# A Nanobody Against a DUF2283 Protein, Edit by Edit

One tyrosine stands out on the surface this design run was aimed at. It lies in a β-strand, offers a broad aromatic ring, and has a second tyrosine two residues further along. Around the pair are lysines, acids and a loop containing glycine and small alanines, so greasy, charged and tight-fitting contacts were all possible. The target is a DUF2283 domain-containing protein from a bacterial candidate phylum, and the binder is a nanobody. Every structure and every binding effect described here was computed, not measured.

Target sequence: MIKNVNMKIQYDKIADAMYIYFKKGAVAQTKKISNRVLLDLDKEGNVLGMELLVASSQMSKKEIGKVSFEAPVYA

Starting nanobody: QVQLVESGGGVVQPGRSLRLSCAASGSTSGLNYMGWYRQAPGKQRELVASIHWLVGITNYADSVKGRFTISRDNSKNTMYLQMNSLKPEDTAVYYCYARFRTTDPDPDDPFDTYWGQGTQVTVSS

The predicted pose of the binder on its target:
Amino acid sequence: MIKNVNMKIQYDKIADAMYIYFKKGAVAQTKKISNRVLLDLDKEGNVLGMELLVASSQMSKKEIGKVSFEAPVYA
Amino acid sequence: QVQLVESGGGVVQPGRSLRLSCAASGSTSGLNYMGWYRQAPGKQRELVASIHWLVGITNYADSVKGRFTISRDNSKNTMYLQMNSLKPEDTAVYYCYARFRTTDPDPDDPFDTYWGQGTQVTVSS
């Protein structure tokens, strides 16, 4: 089990919206970056989550179900 | 707390139109989506239409596309559902809903959802 990954990605097929949780917290502000991207911030300005609207036009339907994690391996 | 009040239901003949309204009052800060579900007797509640409150993007169930139109009036915090070319299979209780960003999201339910009381739509000859 990968214990250090708190990120969760949810795709709402009906809304065609993807929500990415980076971490838990109280949402103090939601900023509209564009008509297709919203950010949820805590009171200190840290990003808690991001909503991608019209997700199928921003990525292919094949890519919506795929996640790659690329990080250096040190050990 | 948000309060949702539906209106506009009734009994109509096939092919006729109805317009449903849902007014949101109280605390609407954090409102993310509003929309309509319906439930016919003996069936599960199903999504009919939704609208993203900040950007206005709409979604429809396939069964109502081209016949129903969801819209909003942000100055009145009111959502509408224009239902044209009604069919007997549209007969159901229609529920307004509102979905909010939560301050402590559950991974299985990331939004707080509030429901109206429902309004009956009956399409019969």
């Amino acid at each position: 089990m990968i214990k250090n990954v708190n990120m969760k990605i949810q795709y709402d097929k009906i809304a065609d919206a993807m929500y990415i949780y980076f971490k838990k917290g109280a949402v103090a502000q939601t900023k509209k970056i564009s008509n297709r991207v919203l950010l949820d911030l805590d009171k200190e300005g840290n990003v808690l989550g991001m909503e991608l609207l019209v997700a199928s036009s921003q990525m292919s339907k094949k890519e919506i179900g795929k996640v790659s994690f690329e990080a250096p391996v040190y050990a | 707390q948000v309060q949702l009040v539906e209106s506009g239901g009734g009994v109509v003949q096939p092919g006729r139109s109805l317009r449903l309204s849902c007014a949101a009052s109280g605390s609407t800060s954090g409102l993310n989506y509003m929309g309509w579900y319906r439930q016919a007797p003996g069936k599960q509640r199903e999504l009919v239409a939704s609208i993203h409150w900040l950007v206005g993007i709409t979604n429809y169930a396939d069964s109502v596309k081209g016949r129903f139109t969801i819209s909003r009036d942000n100055s009145k915090n009111t959502m509408y559902l224009q239902m044209n070319s009604l069919k007997p299979e549209d007969t159901a209780v229609y529920y307004c809903y509102a979905r909010f960003r939560t301050t402590d999201p559950d991974p299985d339910d990331p939004f707080d959802t509030y429901w109206g009381q429902g309004t009956q739509v009956t399409v019969s000859s």

The tyrosines are Tyr19 and Tyr21. Numbering simply counts along each chain, so the nanobody positions do not follow an antibody scheme. Each variant was built on the best design so far, called the reference.

## Tyr33 to Leu, Leu54 to Gly, Thr102 to Ser

These replacements fell one in each binding loop: Tyr33 in CDR1, Leu54 in CDR2 and Thr102 in CDR3. The starting complex had no dependable predicted arrangement, so the old contacts could not be read.

For the binder carrying all three, association with the target was predicted to be on par with the reference, which stayed unchanged. Leu33 was modelled against target Ala15, while Gly54 and Ser102 made no lasting contact. Both had given up side-chain bulk, which may be why they found little to hold.

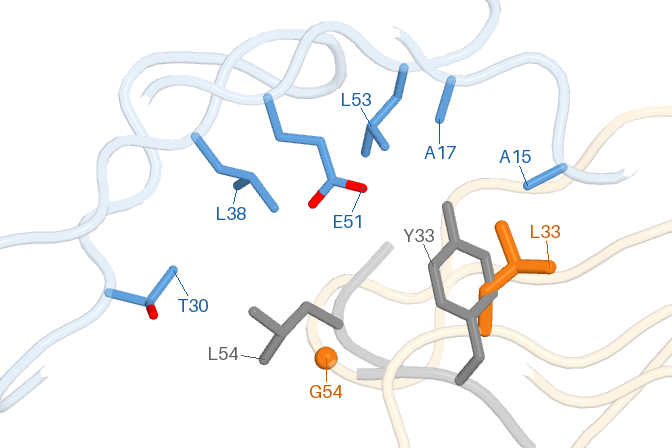
Tyr33 to Leu and Leu54 to Gly near target Ala15, Leu38 and Leu53, with old side chains gray, new ones orange and target residues blue. Here and below, any dashes link polar atoms that lie close in one sampled model; the text counts only contacts that most of the models share.

## Asn32 to Gln, Ile57 to Gln, Arg99 to Asn

Again each loop changed once: Asn32 in CDR1, Ile57 in CDR2 and Arg99 in CDR3. The reference still lacked a reliable pose, so their original roles were unknown.

This variant was predicted to bind the target about as well, and the reference was kept. The new side chains had no trustworthy placement either, so the contacts offer no explanation.

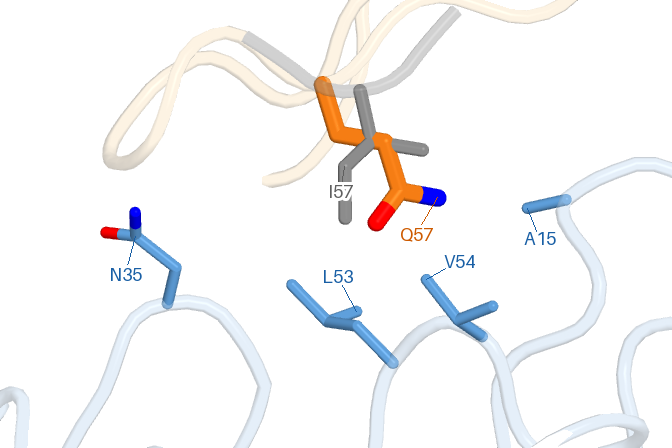
Ile57 to Gln, with target Ala15, Asn35 and Leu53.

## Ile57 to Thr, Asn59 to Ile, Phe111 to Tyr

Ile57 and Asn59 sit in CDR2, and Phe111 near the end of CDR3. Nothing firm could be said about what they touched. The edits made one position more polar, another greasier, and added a hydroxyl to an aromatic ring.

Had these been adopted, the target was expected to be held equally tightly; they were not carried forward. With no reliable pose before or after, the reason stays open.

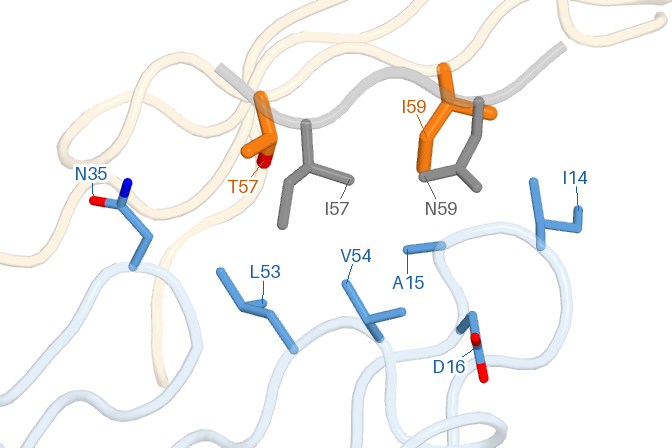
Ile57 to Thr and Asn59 to Ile, with target Ala15, Asn35 and Leu53.

## Pro105 to Ser, Pro107 to Ala

Both replacements removed prolines from CDR3, a loop that began with several. The old contacts were still unreadable.

For the binder carrying this pair, association was predicted to be favored over the reference, by a plain margin, and it became the new reference. Ser105 now rested against target Gly25, and the backbone of Ala107 hydrogen-bonded to target Tyr21. Proline has no backbone NH to donate and is stiff, so a freer loop may have helped, though the two edits cannot be separated.

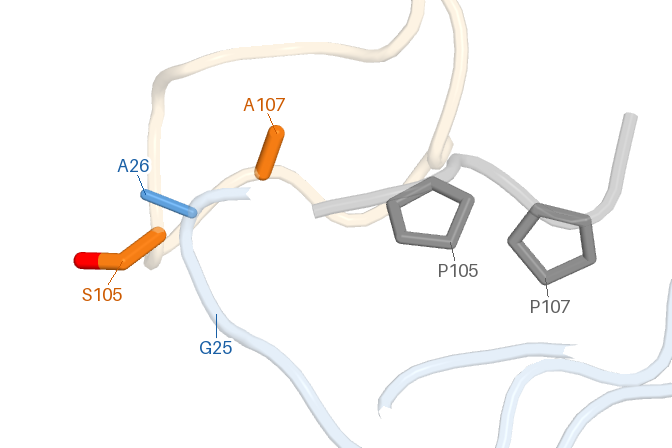
Pro105 to Ser and Pro107 to Ala beside target Gly25 and Ala26, with the old binder laid onto the new pose.

## Tyr33 to Phe, Ser105 to Pro, Asp108 to Pro

With a readable pose, the starting roles were clearer. Tyr33 leaned on target Ala15 and Ser105 on Gly25. In CDR3, Asp108 made a backbone hydrogen bond to target Lys8 and a salt bridge with Lys24.

The variant was predicted to bind about as well, so the reference stood. Phe33 and Pro105 kept their neighbors, and Pro108 kept the Lys8 bond but lost the salt bridge. Elsewhere, the binder's Tyr37 gained contacts with target Ile14, which may have offset that loss.

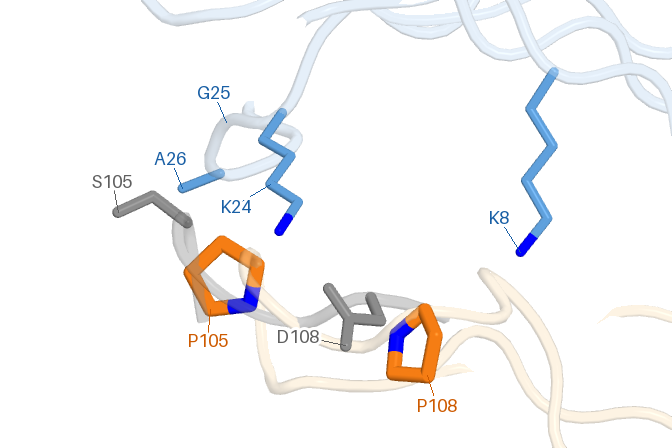
Ser105 to Pro and Asp108 to Pro, with target Lys8, Lys24 and Gly25.

## Ser105 to Thr

This single replacement added one methyl group in CDR3, where Ser105 lay against target Gly25.

If adopted, it was expected to hold the target equally tightly, and the reference did not change. Thr105 kept Gly25 and reached Ala26 as well. The extra contact was small and nonpolar, probably too little to matter.

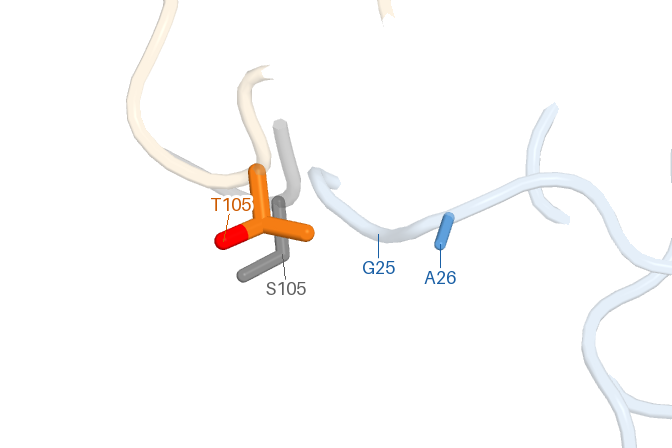
Ser105 to Thr beside target Gly25 and Ala26.

## Tyr33 to Phe, Arg99 to Glu, Ala107 to Tyr

Tyr33 rested on target Ala15, Arg99 formed a salt bridge with target Asp12, and Ala107 held Tyr21 through its backbone. The Arg99 edit reversed a charge.

For the binder carrying these three, association was predicted to be on par with the reference, which was retained. Phe33 now touched Ala15, Ala17 and Leu53. Glu99 sat near the like-charged Asp12 and Glu51, and Tyr107 made only light contact with Lys24. The wider Phe33 contact may have compensated for the poor charge match.

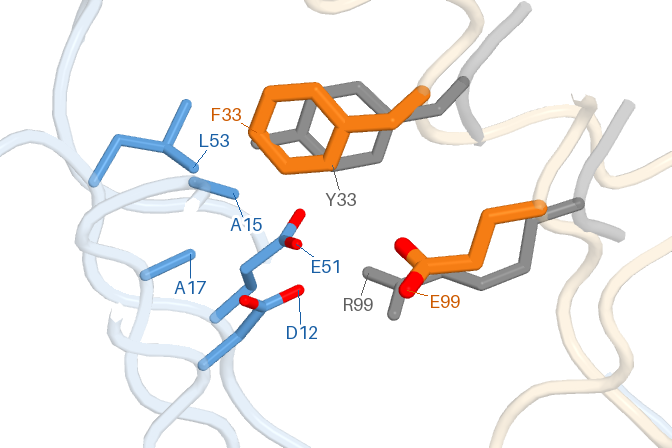
Tyr33 to Phe and Arg99 to Glu, with target Asp12, Ala15 and Glu51.

## Arg99 to Glu, Asp108 to Gln, Asp109 to Gln

Arg99 still paired with target Asp12, and Asp108 with Lys8 and Lys24. Asp109 only grazed Lys8 and Gln10.

This variant was predicted to bind about as well and was not carried forward. Glu99 again faced Asp12 and Glu51, while both glutamines made light contacts around Lys8 and Tyr21. The lost salt bridges would suggest a penalty, and the contacts do not explain its absence.

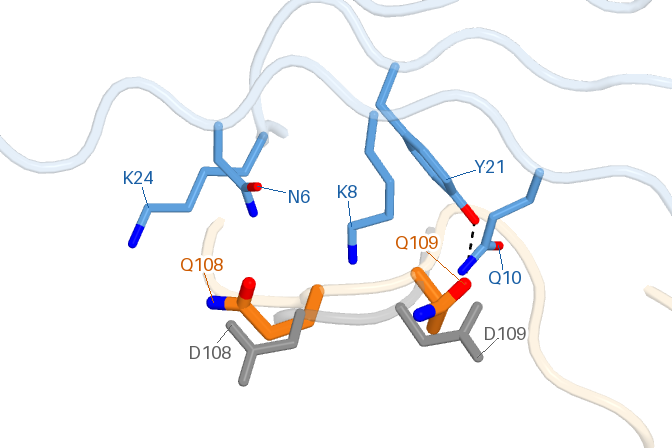
Asp108 to Gln and Asp109 to Gln, with target Lys8, Tyr21 and Lys24.

## Asp108 to Asn

Here Asp108 was changed alone, swapping a charged side chain for a neutral one of nearly the same size. The aspartate had its backbone bond to target Lys8 and its salt bridge with Lys24.

Adopting it was expected to leave the target held equally tightly, so the aspartate remained. Asn108 kept the backbone bond and replaced the salt bridge with a hydrogen bond to Lys24, suggesting that polarity could stand in for charge here.

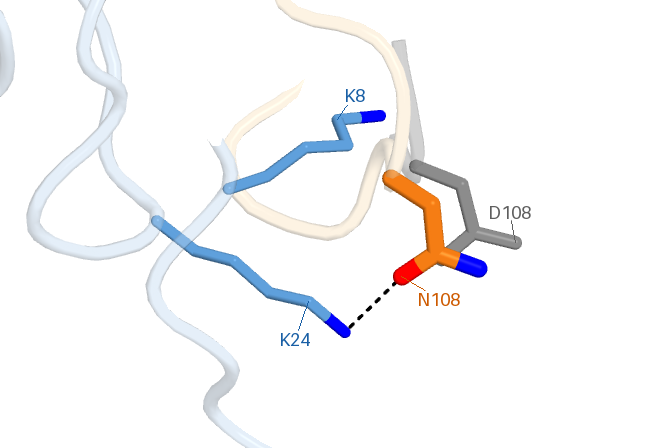
Asp108 to Asn, with target Lys8 and Lys24.

## Tyr33 to Phe, Leu54 to Lys, Pro110 to Leu

Tyr33 leaned on target Ala15, and Leu54 in CDR2 on Leu38. In CDR3, Pro110 covered Gln10, Tyr19 and Tyr21.

For the binder carrying this trio, association was predicted to be strongly favored over the reference, and all three edits were carried forward. The whole pose shifted. Phe33 stayed on Ala15, Lys54 moved to Thr30, and Leu110 lay on both tyrosines. The binder's Tyr37 gained Ile14 and His52 gained Leu38, while Asn32 lost Glu51. The gain belongs to the set; no single edit can claim it.

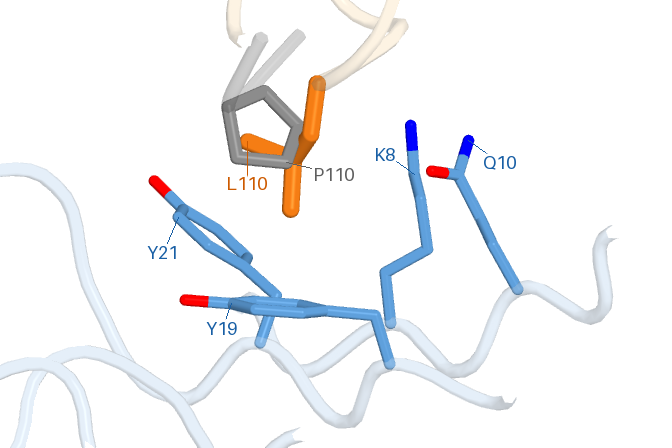
Pro110 to Leu, with target Gln10, Tyr19 and Tyr21.

## Ile57 to Thr, Asp106 to Gly, Phe111 to Ile

Ile57 nestled among target Lys32, Asn35 and Leu53. Asp106 formed a salt bridge with Lys24, and Phe111 lay on Tyr19.

This variant was predicted to bind worse, and the reference stayed. Thr57 kept only Asn35, Gly106 just brushed Lys24, and Ile111 moved to Gln10. Lost greasy surface, a lost charge and a lost aromatic ring could all have contributed.

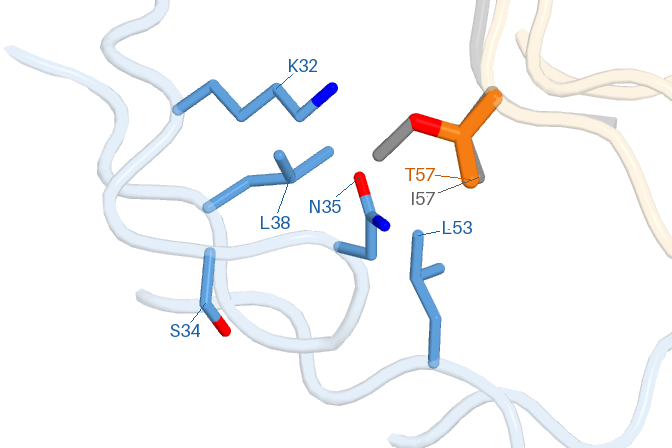
Ile57 to Thr, with target Lys32, Asn35 and Leu53.

## Arg101 to Leu

Arg101, in CDR3, hydrogen-bonded to target Tyr19, lay against Val27 and formed a salt bridge with Asp40. This lone edit traded all that polarity for a shorter, greasy side chain.

With it adopted, the target was expected to be held more tightly, a plain improvement, and Leu101 joined the reference. It rested on Tyr19, while the binder's Thr103 also met that ring and Asn32 bonded to Glu51. A nonpolar side chain probably suited the tyrosine's ring better.

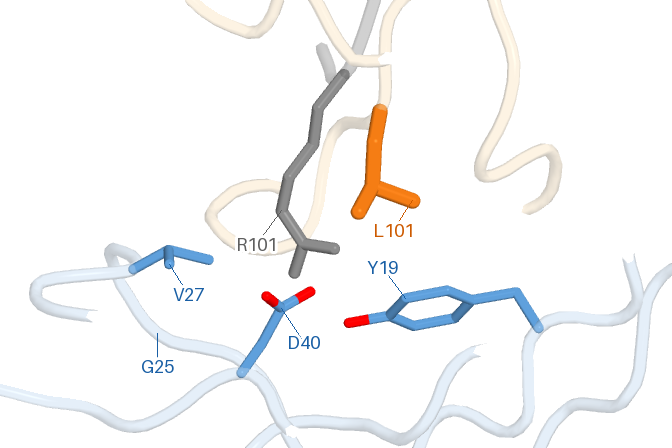
Arg101 to Leu, with target Tyr19, Val27 and Asp40.

## Arg99 to Asn, Ser105 to Ala

Arg99 now had salt bridges with both target Asp12 and Glu51. Ser105 made faint contact with Tyr21 and Lys24.

For the binder carrying both edits, association was predicted to be on par with the reference, which was kept. Asn99 retained only a hydrogen bond to Asp12, and Ala105 only grazed Lys24. Lys54 gained a salt bridge with target Asp40, which may have repaid some of the lost charge pairing.

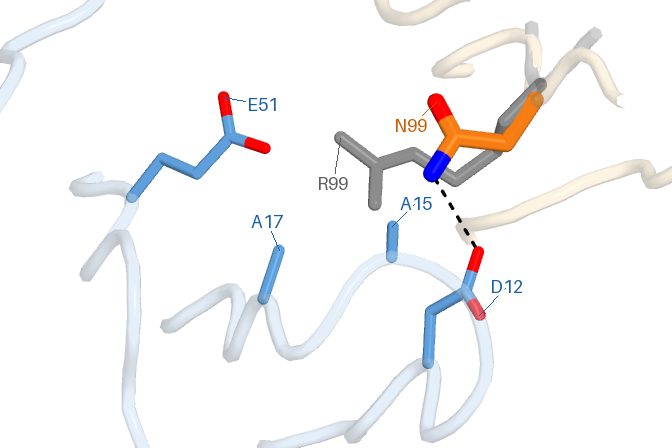
Arg99 to Asn, with target Asp12, Ala15 and Glu51.

## Ser105 to Pro, Asp108 to Pro

This pair returned on the newer background. Ser105 touched target Tyr21 and Lys24 lightly, and the backbone of Asp108 bonded to Lys8 and Gln10.

The variant was predicted to bind worse, and it was set aside. Pro105 gained contacts with Lys8 and Lys24, but Pro108 had no lasting one, and Thr103 lost its hold on Tyr19, Tyr21 and Gly25. Proline's missing backbone NH may have cost position 108 its bonds.

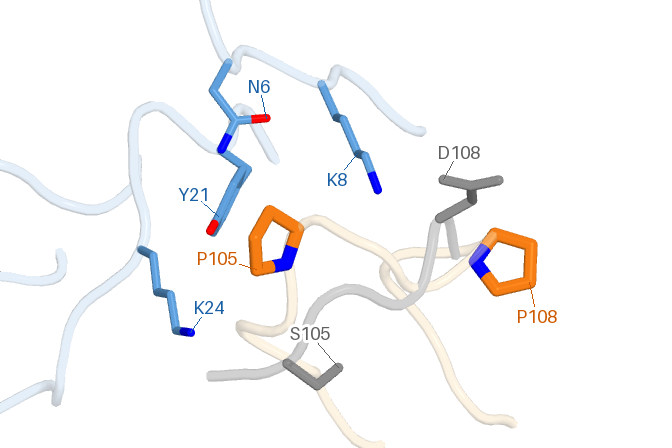
Ser105 to Pro and Asp108 to Pro, with target Lys8, Tyr21 and Lys24 and the old binder laid onto the new pose.

## Ile57 to Leu, Leu101 to Pro, Phe111 to Leu

Ile57 contacted target Lys32, Asn35 and Leu53, and Leu101 lay on Tyr19. Phe111 covered Gln10, Asp12 and Tyr19.

If adopted, these were expected to hold the target much more weakly, so none was. The predicted arrangement was no longer dependable, leaving no new contacts to read. A stiff proline in CDR3 is one plausible culprit, but the edits came together.

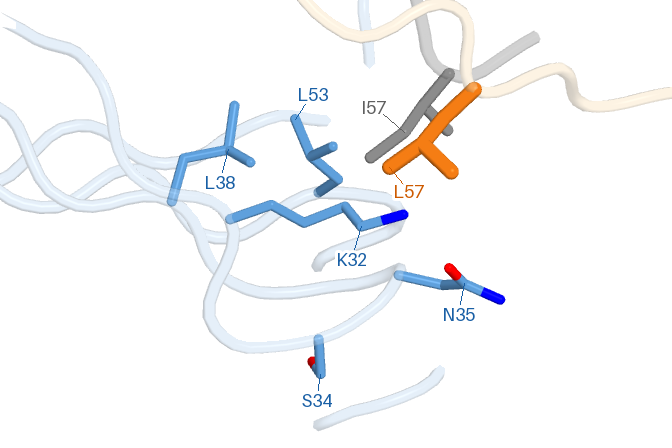
Ile57 to Leu, with target Lys32, Asn35 and Leu53.

## Phe33 to Trp, Ile57 to Leu, Leu110 to Phe

Phe33 sat on target Ala15 and Ile57 on Lys32, Asn35 and Leu53. Leu110 touched Lys8, Gln10 and Tyr21, with a backbone bond to Gln10.

For the binder carrying these edits, association was predicted to be strongly disfavored relative to the reference, which stood. Trp33 added a hydrogen bond to Glu51 and Phe110 added Tyr19, yet Leu57 kept only Leu53, and the binder's Tyr97 and Arg99 lost their bonds to Asp12 and Glu51 respectively. The larger rings may have crowded their neighbors.

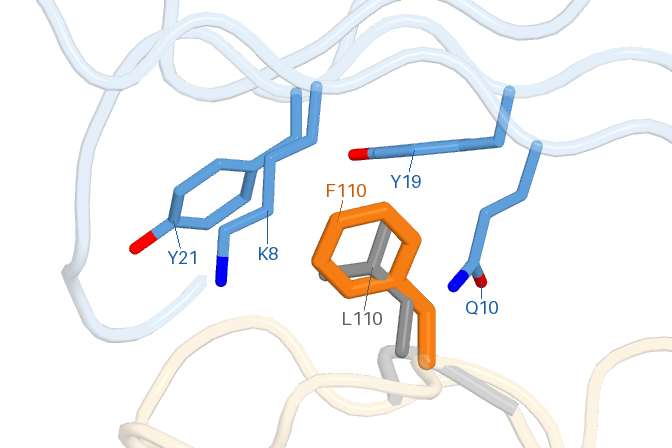
Leu110 to Phe, with target Gln10, Tyr19 and Tyr21.

## His52 to Met, Tyr97 to Ser

His52, in CDR2, touched target Leu38 and Leu53 and hydrogen-bonded to Glu51. Tyr97, in CDR3, bonded to Asp12 and leaned on Ile14.

This variant was predicted to bind far worse, and both original residues stayed. Met52 kept only Leu53, Ser97 had no lasting contact, and the pose shifted. Methionine cannot replace histidine's polar bond, and serine is much smaller than tyrosine; either loss could have mattered.

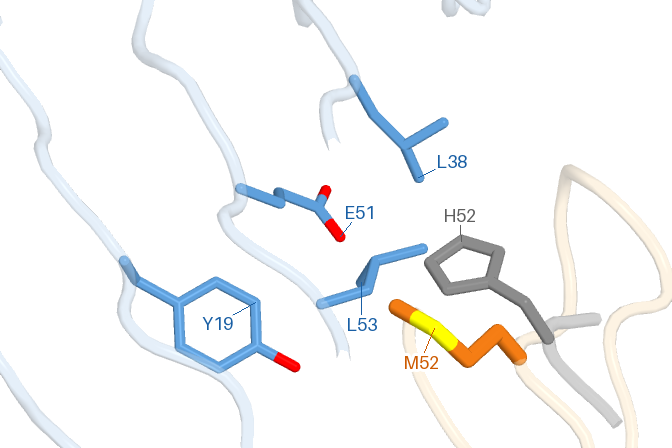
His52 to Met, with target Leu38, Glu51 and Leu53.

## Val55 to Asn, Phe111 to Tyr

Val55, in CDR2, rested on target Thr30 and Leu38. Phe111 lay across Gln10, Asp12 and Tyr19.

Adopting the pair was expected to hold the target much more weakly, so the reference was unchanged. Asn55 lost Thr30, whereas Tyr111 kept its neighbors and gained several hydrogen bonds, including one to Glu51. Placing a polar side chain against Leu38 may have hurt, but the contacts do not account for so large a drop.

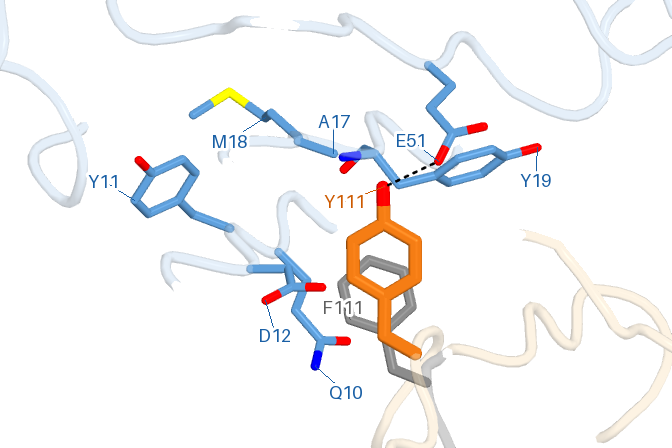
Phe111 to Tyr, with target Gln10, Asp12, Tyr19 and Glu51.

## Arg99 to Lys

Arg99 was changed alone, keeping its positive charge. It had been pairing with target Asp12 and Glu51.

For the binder carrying Lys99, association was predicted to be disfavored relative to the reference, so arginine remained. Lys99 kept Asp12 and touched Ile14 but lost Glu51, and the binder's Tyr97 lost its bond to Asp12. The missing salt bridge is not a full explanation, since Asn99, tested alongside another edit, lost both and held even.

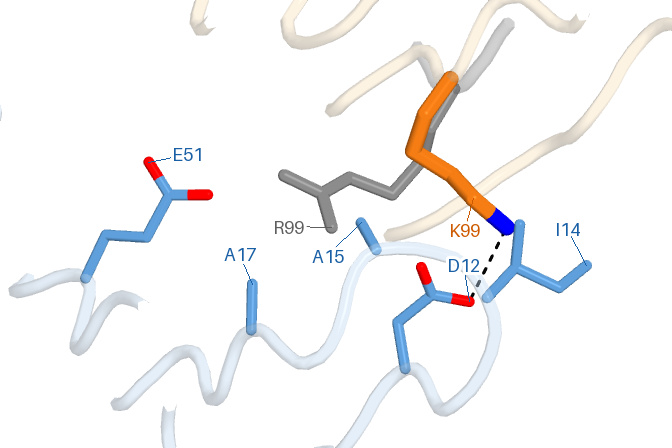
Arg99 to Lys, with target Asp12, Ile14 and Glu51.

## The best design

The overall best was the Arg101 to Leu variant. Relative to the start, it carried Phe33, Lys54, Ser105, Ala107, Leu110 and Leu101. It was predicted to bind far better than the starting nanobody, through an interface modelled with moderate confidence.

Final design: QVQLVESGGGVVQPGRSLRLSCAASGSTSGLNFMGWYRQAPGKQRELVASIHWKVGITNYADSVKGRFTISRDNSKNTMYLQMNSLKPEDTAVYYCYARFLTTDSDADDLFDTYWGQGTQVTVSS

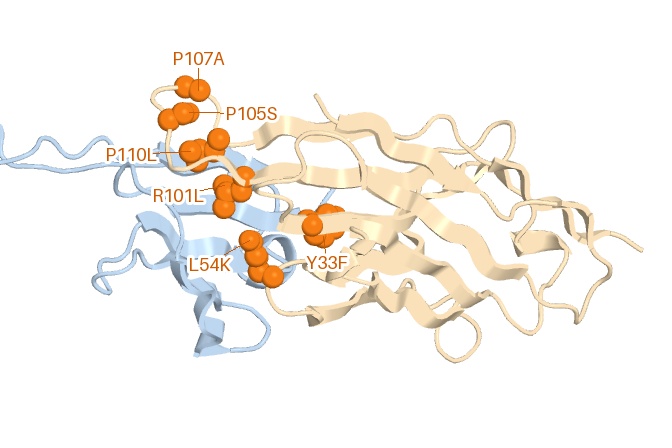
The whole final complex, with the target pale blue, the binder pale orange and side chains changed from the start shown as orange spheres.

## What this target wants from a binder

The predictions favor a greasy CDR3 surface over target Tyr19 and Tyr21. Leucine at 101 has the clearest support, because it beat arginine on its own. Leucine at 110 arrived in a strongly improved set, and phenylalanine there appeared in a much weaker one. At 111, phenylalanine is the safer choice: isoleucine, leucine and tyrosine all appeared in weaker variants once the pose was readable, though never alone.

In CDR2, the modelled contacts favor keeping His52 for Glu51, Val55 for Leu38 and Ile57 for Leu53. Their replacements all came in groups, so each one's importance is uncertain. Phenylalanine at 33 suits small Ala15; tryptophan appeared only in a much weaker group.

Near Asp12, the predictions favor keeping Tyr97 and Arg99. Charge alone is not the rule at 99, where lysine did worse by itself while asparagine and glutamate were tolerated in groups. Near Lys24, Asp106 offers a matching charge, and at 108 asparagine did as well as aspartate.

Finally, be wary of proline in CDR3. Removing it from 105 and 107 went with a gain, and adding it at 101, or at 105 and 108 together, went with losses on the later background, although the latter pair had been tolerated earlier alongside Phe33. A flexible loop that can offer its backbone to Lys8, Gln10 and Gly25 is the better bet.